Mutating a minibinder against a gammaproteobacterial DUF3305 domain-containing protein

The target is a DUF3305 domain-containing protein from Gammaproteobacteria, with the sequence: MKDRFPVSVIIERRSYPDKAWMLDSWSAIGVLPVEAQAAIVSCSSIYQSEDSEQFLYEGYCIELFQDDAESYYANLTGRNPGVFVICEHEEDEDGDEDRDEGEGGTFRPLLVTLSYDEMASYIEVDTPVFDLPIPPPVYDWVEKWVLDNYQPEKKHKRARQKWADNTWKPLRRPVGS

The starting binder, which serves as the first template: MSLQRRWDQLYRLMRNALRYLKKNGGSSGEDTAEAYEVFNDSLAQAQELQEEMTRERRLRRRR

Co-folded model of the target and the binder:
């Protein structure tokens, strides 16, 4: 059973007009609770200056899945609890590196997650990830959900050795942004 | 004032500023620049509060 919390995402582009060799820099800078999820994802430019532009992305939500309950618990009890925005560069449909202004496309949120494991899987494939402070209503929501759906003490009986032991796998992945 | 009430106030400021900016984004002008300053300052302050409030709310191993 999914559970959902609607949010908007703020994306920022910074440009460097005095340094032609530098490409634009993109980031997710905020996650904002909203009362209802818009039916269609949309992007609005909300501010532009000579060296920055900010965009409001609407139509997103945070989804919770039972399979990830342990991952939400690890996030909330870890050293720096966060909400994670996974983003991508969207290529222009022409595909020829024309520009629109964003040069080859835009930068948009793919999803917003509270799962540490989901976030880590995107880092492994070099997808940009942004770790942001959790808004209080989101924190209270996922904390209650975890308390209702995850019981860590049932894992303490464990003499159990994981038999699918891979001695080492490449854990170092390039980290986006 | 409690941290929650401060966050609620900042959240209202952000929502109100975003409503204006979404409707009027792309126009330049003193009112748009002012609304953006309100939004940006409120977001920054809210995020600092969010970190402090998260430390207070953390799931403890109380059980």
């Amino acid at each position: 059973m999914k559970d959902r919390f609607p949010v908007s995402v703020i994306i920022e582009r910074r440009s460097y007009p005095d340094k032609a060799w530098m490409l634009d820099s993109w980031s997710a800078i905020g996650v904002l609770p909203v009362e209802a999820q818009a039916a269609i994802v949309s992007c609005s430019s909300i501010y532009q200056s000579e060296d920055s532009e900010q965009f409001l992305y609407e139509g997103y939500c945070i989804e919770l899945f039972q399979d990830d309950a342990e991952s939400y618990y690890a996030n909330l009890t870890g050293r720096n609890p966060g909400v994670f925005v996974i983003c991508e560069h969207e290529e222009d449909e022409d595909g020829d590196e024309d520009r629109d202004e964003g040069e080859g496309g835009t930068f948009r949120p793919l999803l917003v997650t509270l799962s540490y494991d989901e976030m880590a899987s995107y880092i492994e494939v070099d997808t940009p990830v942004f770790d942001l402070p959790i808004p209080p209503p989101v924190y209270d929501w996922v904390e209650k959900w975890v308390l209702d759906n995850y019981q860590p003490e049932k894992k303490h009986k464990r003499a159990r050795q994981k038999w699918a032991d891979n001695t080492w796998k490449p854990l170092r992945r390039p980290v986006g942004s | 004032m409690s941290l929650q009430r401060r966050w609620d106030q900042l959240y209202r400021l952000m929502r109100n500023a975003l409503r204006y900016l979404k409707k009027n984004g792309g126009s330049s002008g003193e009112d748009t620049a002012e609304a953006y300053e309100v939004f940006n300052d409120s977001l920054a302050q809210a995020q600092e509060l969010q970190e402090e409030m998260t430390r207070e709310r953390r799931l403890r191993r109380r059980r």

All structures here are modeled, so every effect on binding is a prediction rather than a measurement.

The first candidate carries R15->V/L18->I/G25->N/L43->I, and computed binding drops sharply. In the binder's first helix, position 18 shifts from target I46 to L56, while V15 and the loop residue N25 lose faint contacts with target E35 and S45. In the second helix, I43 touches target I10 as well as I29, and binder N40 replaces Y36 as the hydrogen-bond partner of target Q54. No single mutation can be blamed, and the template stays.

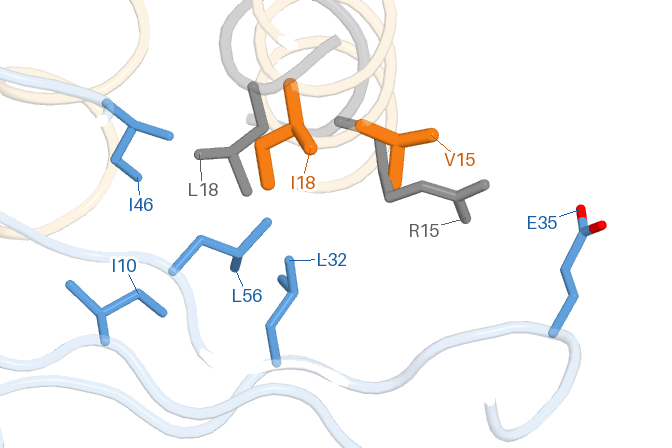
L18->I and R15->V near target I10, L32, E35, I46 and L56, with old side chains gray, new ones orange and target residues blue. Dashes in these pictures mark polar contacts in a single prediction; the discussion ignores those that don't recur across predictions.

Q50->F greatly reduces predicted binding. Binder Q50, in the second helix, lies along target I134, P135 and P136 and hydrogen-bonds to the backbone of P133. Phenylalanine covers the same stretch but cannot form that bond, which suggests that nonpolar contact alone is insufficient here.

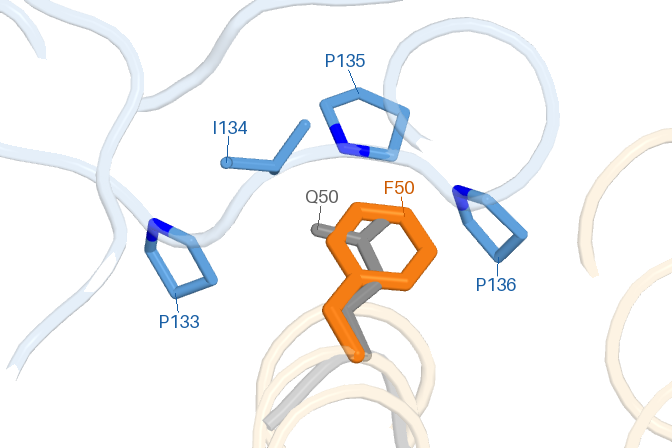
Q50->F beside target P133, I134, P135 and P136.

With Y36->M, predicted binding is essentially unchanged. The second-helix tyrosine rests against target Y47 and Q54 and hydrogen-bonds to the latter. Methionine keeps only the Y47 contact, but binder N40 picks up the bond to Q54 and binder L18 reaches target L56, which may compensate. The template retains Y36.

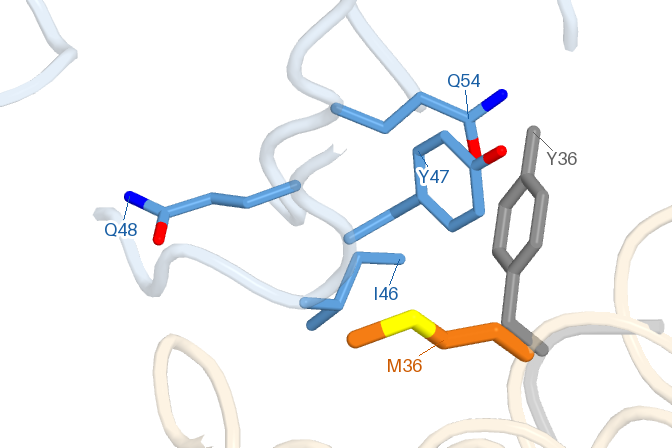
Y36->M with target I46, Y47, Q48 and Q54.

L43->I, now on its own, underperforms badly in silico. Leucine sits against the target strand residue I29, whereas isoleucine only grazes it. Contacts also lapse between binder Q47 and the target I29 backbone, and between binder Q50 and target P135. Branching closer to the backbone probably fits this spot poorly, even with hydrophobicity preserved.

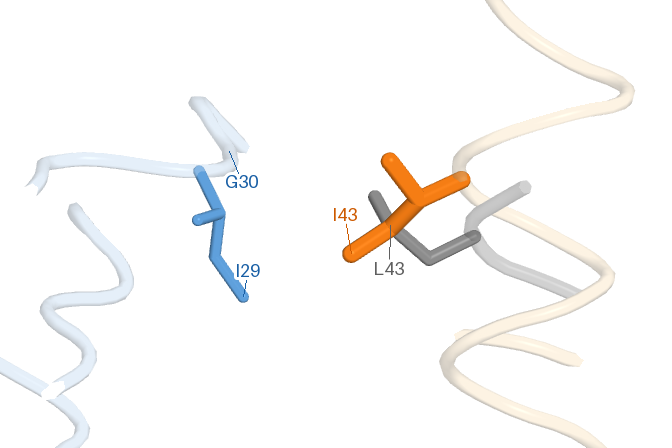
L43->I next to target I29 and G30.

Q50->I ranks much worse, and the model cannot place the binder reliably. Like phenylalanine, isoleucine lacks the amide that bonds to the target P133 backbone. Two differently shaped hydrophobic replacements now point to the importance of that polar group.

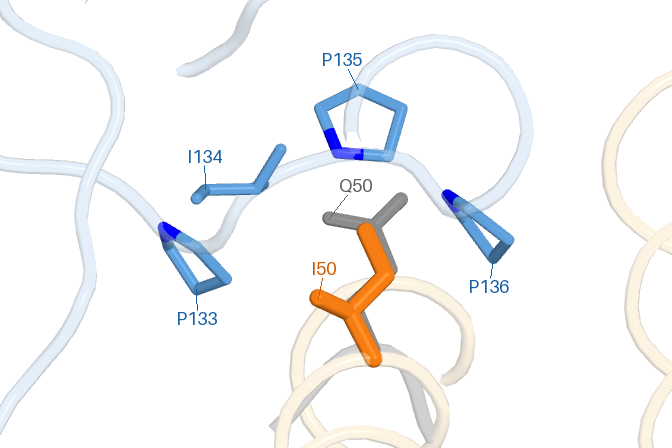
Q50->I, overlaid on the template's pose, with target P133 to P136.

E51->R leaves computed binding about level. Both side chains lean on target P133 from the second helix, presumably through their aliphatic portions, so charge seems to matter little. The mutation is not carried forward.

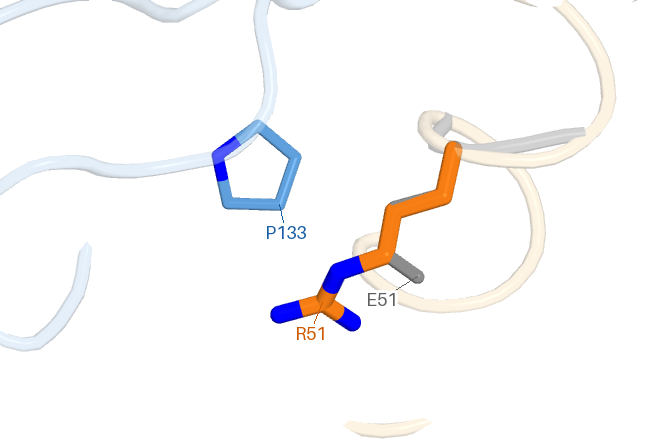
E51->R beside target P133.

L18->F is predicted to destabilize the complex severely. Binder L18 normally meets target I46, on a hydrophobic strand surface. No dependable binding geometry emerges with phenylalanine, so a poor fit of the larger, rigid ring is only an inference.

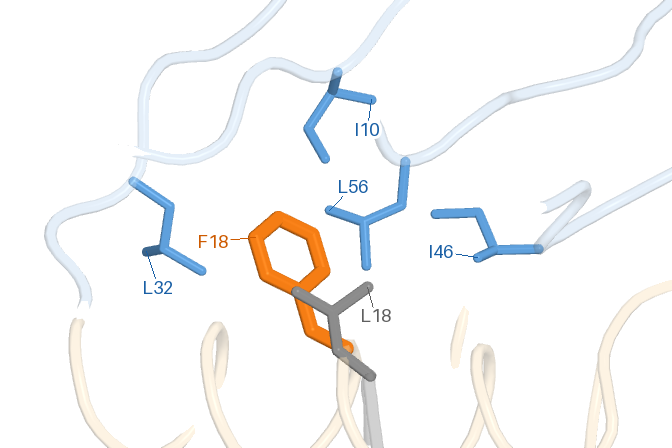
L18->F among target I10, L32, I46 and L56.

For L21->H, computed binding goes down steeply. This first-helix position keeps its contact with target I46 and gains a hydrogen bond to the S45 backbone, while neighboring binder K22 stops nestling against target E58. The new bond apparently does not repay putting a polar ring against a hydrophobic side chain.

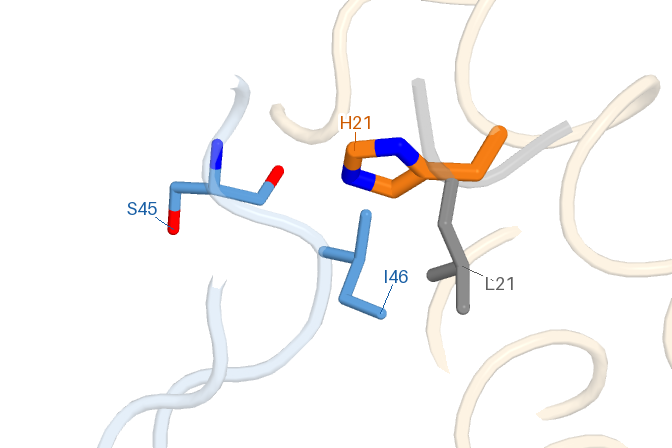
L21->H with target S45 and I46.

The candidate T32->V/Q47->I/R58->Y/L59->R ranks about level with the template. All four sites lie in the second helix, and neither 32 nor 59 engages the target steadily before or after. I47 keeps the contact with target P133 but gives up glutamine's bond to the I29 backbone. Y58 trades arginine's bond to the target G78 backbone for contact with T77. Both bonds look dispensable, though gains and losses could cancel. The template stays.

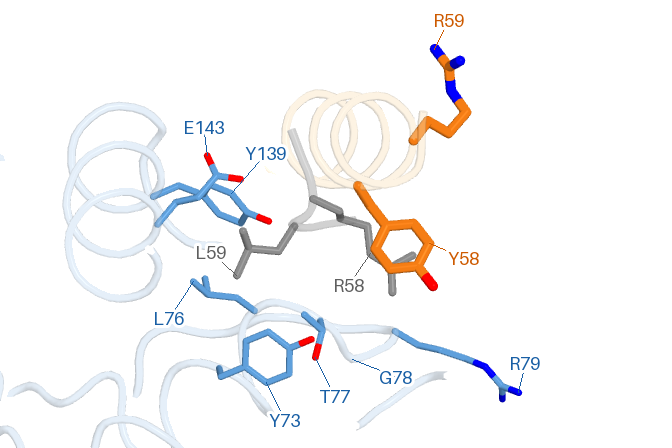
R58->Y and L59->R near target L76 to R79, Y139 and E143.

W7->L brings a large reduction in predicted binding. The first-helix tryptophan spans target P136 and P137, while leucine reaches only P136, and binder Y11 loses its bond to the target P33 backbone. Proline rings stack well against aromatic faces, so the broad indole likely helps seat this end of the helix.

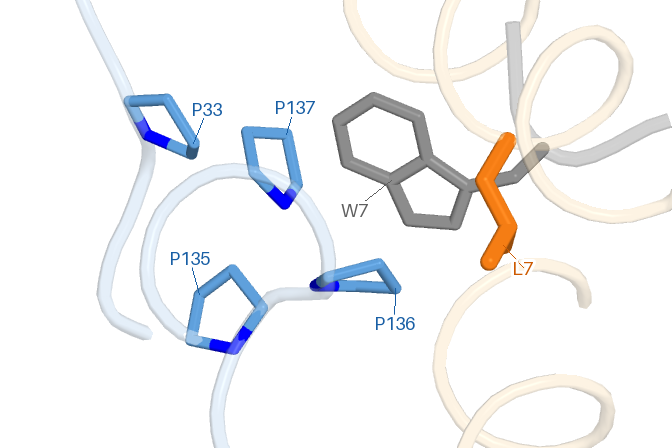
W7->L with target P33, P135, P136 and P137.

K22->M/Q50->K/E51->S/L59->Q underperforms by a wide margin, and its placement on the target is uncertain. The mutations remove the salt bridge from binder K22 to target E58, along with the Q50 amide. The other Q50 variants make that position a suspect, but its share cannot be separated here.

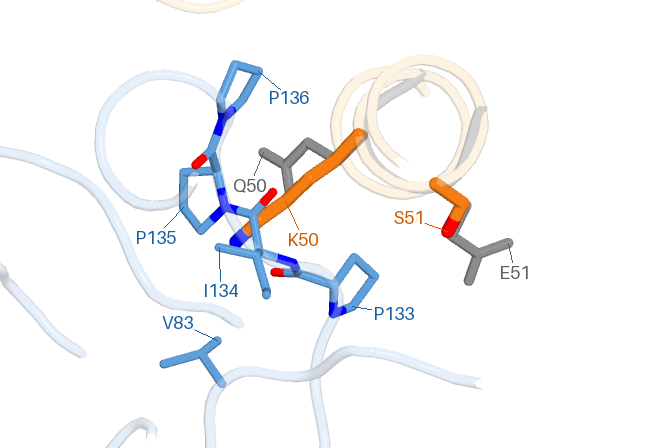
Q50->K and E51->S, overlaid on the template's pose, with target V83 and P133 to P136.

Computed binding falls heavily with L18->F/E51->K/R58->Q/L59->Q. Binder F18 lies against target L56 and E58 instead of I46, K51 stays on target P133, and Q59 remains unengaged. Binder Q58 bonds to the target L76 and G78 backbones and touches P81, and salt bridges appear from binder R15 and R60 to target E35 and E143. These additions do not rescue a candidate containing L18->F, which is damaging alone.

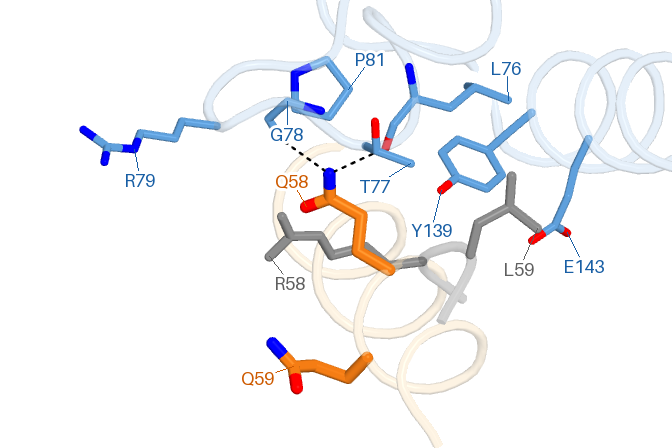
R58->Q and L59->Q near target L76 to R79, P81, Y139 and E143.

L18->D/Y36->R/Q47->R/L59->F is predicted to be strongly destabilizing, and no trustworthy complex forms in the model. Charges replace the binder residues that face target I46, Y47 and P133. Burying them against largely nonpolar surfaces is plausibly costly, though none is tested alone.

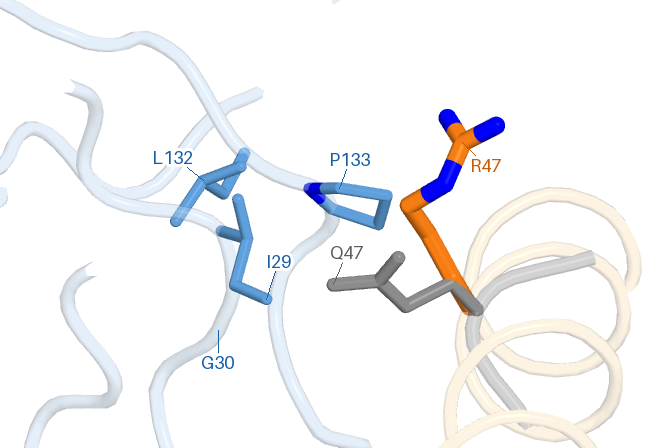
Q47->R, overlaid on the template's pose, with target I29, G30, L132 and P133.

Y11->R ranks far below the template. The first-helix tyrosine both covers target P33 and hydrogen-bonds to its backbone. Arginine does neither and merely brushes target P137, suggesting that the site needs the ring, its hydroxyl or both.

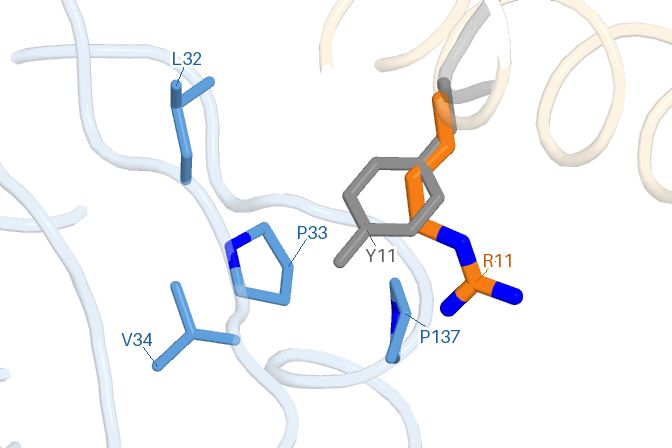
Y11->R with target L32, P33, V34 and P137.

Predicted binding is much reduced by Q4->L/R15->K/L18->A/T54->L, and the modeled docking is unreliable. In the template, binder Q4 and R15 only skim the target, while L18 meets target I46 and T54 meets target P81 and Y139. Alanine may leave a hydrophobic gap and leucine may crowd position 54, but neither idea is isolated.

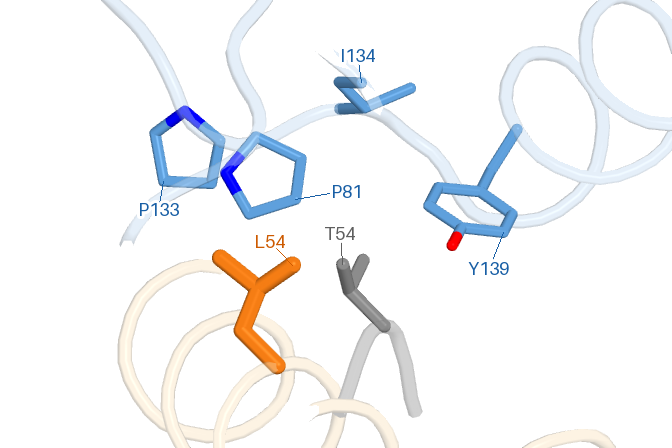
T54->L among target P81, P133, I134 and Y139.

L43->Y sends computed binding sharply down. Tyrosine bonds to the target I29 backbone and extends over G30 and L32, but binder Q47, Q50 and E51 lose interactions with target I29, I134 and P133, respectively. As with isoleucine, departing from leucine's shape seems to unsettle the second helix.

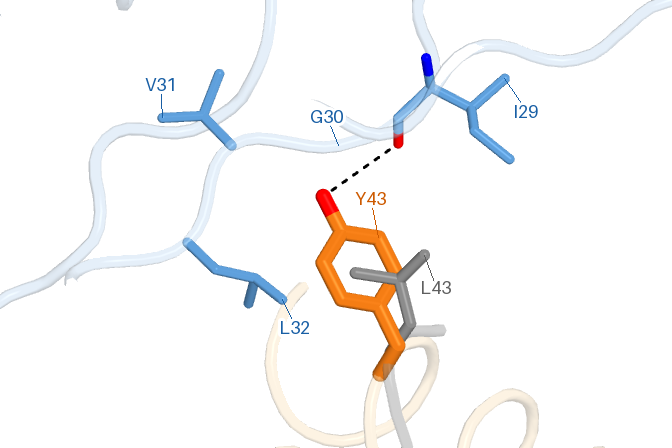
L43->Y along target I29, G30, V31 and L32.

Q47->L outperforms the template in silico. Leucine gives up the bond to the target I29 backbone and keeps the contact with P133, while binder R58 gains bonds to the target L76 and T77 backbones. A nonpolar side chain may suit the proline surface better, consistent with isoleucine being tolerated here in combination. This candidate becomes the template.

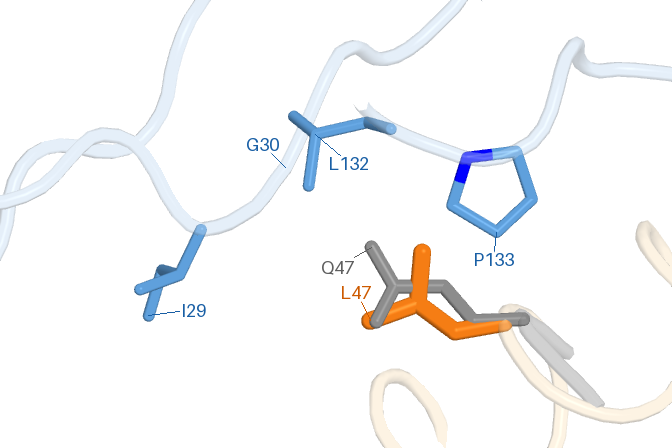
Q47->L with target I29, G30, L132 and P133.

On the new template, L21->D/Y36->L/F39->L/R57->Y ranks far worse and yields no credible binding arrangement. It puts a charge beside target I46, removes the aromatic rings facing target Y47 and I10, and eliminates the salt bridge from binder R57 to target D140. Aspartate at 21 is a plausible culprit given the histidine result, but all four may contribute. The Q47->L template stays.

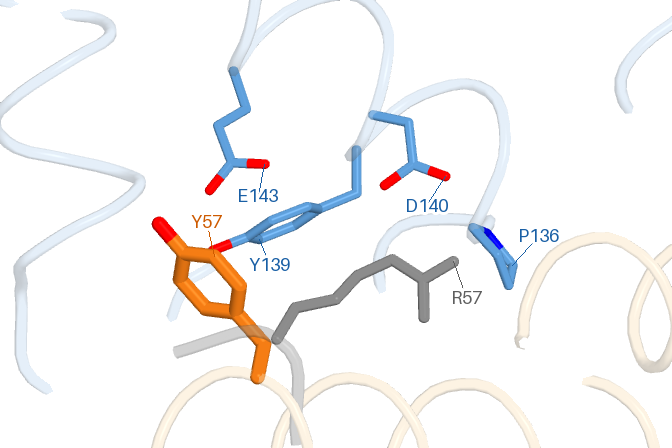
R57->Y, overlaid on the template's pose, with target P136, Y139, D140 and E143.

With A33->D/T54->G/R58->Y/R62->N, predicted binding is improved. Where alanine made no lasting contact, binder D33 touches and hydrogen-bonds to target Y47, which binder T32 now also meets. G54 gives up threonine's close contact with target P81 and Y139, and N62 only grazes target T77. Binder Y58 exchanges arginine's backbone bonds for a seat against target G78 and R79, while binder R61 reaches target T77 and bonds to Y139. Glycine may make room for this rearrangement, but the gain belongs to the whole set, and all four mutations are kept.

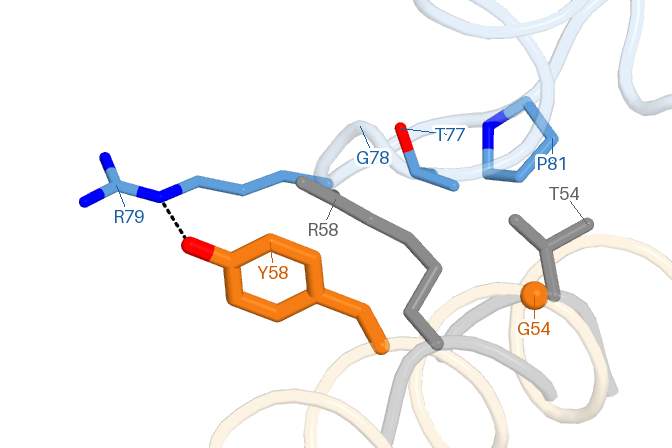
R58->Y and T54->G with target T77, G78, R79 and P81, the old binder overlaid on the new pose.

The best design overall combines A33->D/Q47->L/T54->G/R58->Y/R62->N. It outperforms the starting binder in silico and has a confidently modeled interface.

Its sequence is: MSLQRRWDQLYRLMRNALRYLKKNGGSSGEDTDEAYEVFNDSLAQALELQEEMGRERYLRRNR

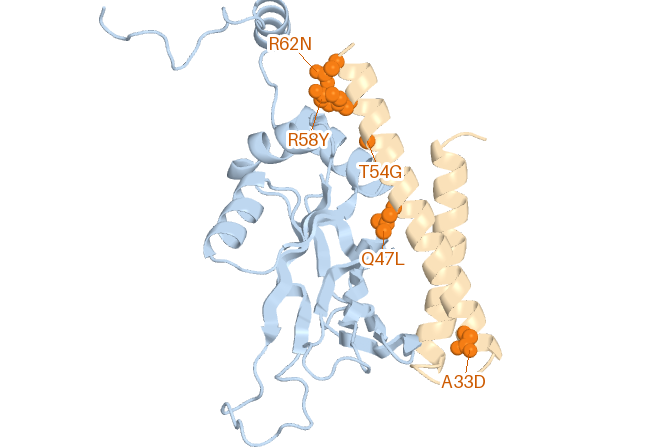
The whole final complex, with the target pale blue, the binder pale orange and side chains that differ from the start as orange spheres.

The predictions favor a binder that covers the target's prolines and hydrophobic strands with closely fitting side chains. Against the prolines, they favor aromatic W7 over target P136 and P137, Y11 on target P33, a glutamine at 50 to bond to the target P133 backbone, and nonpolar leucine at 47. Against the strands, they favor leucines at binder 18, 21 and 43, facing target I10, I46 and I29 in the final model. Binder M14, K22 and F39 also keep their contacts with target L32, E58 and I10, though none is tested alone.

There is more freedom at binder 51, which accepts either charge, and at 36, which accepts methionine. At the ends of the second helix, D33 by target Y47 and Y58 by target G78 and R79 are favored only as part of a set with G54 and N62. The predictions argue against replacing Q50 with a hydrophobic residue, replacing the aromatics at 7 and 11, enlarging or reshaping the leucines at 18 and 43, and putting polar groups against target I46. An extra hydrogen bond does not by itself improve computed binding, and seems to count for less than preserving the hydrophobic fit.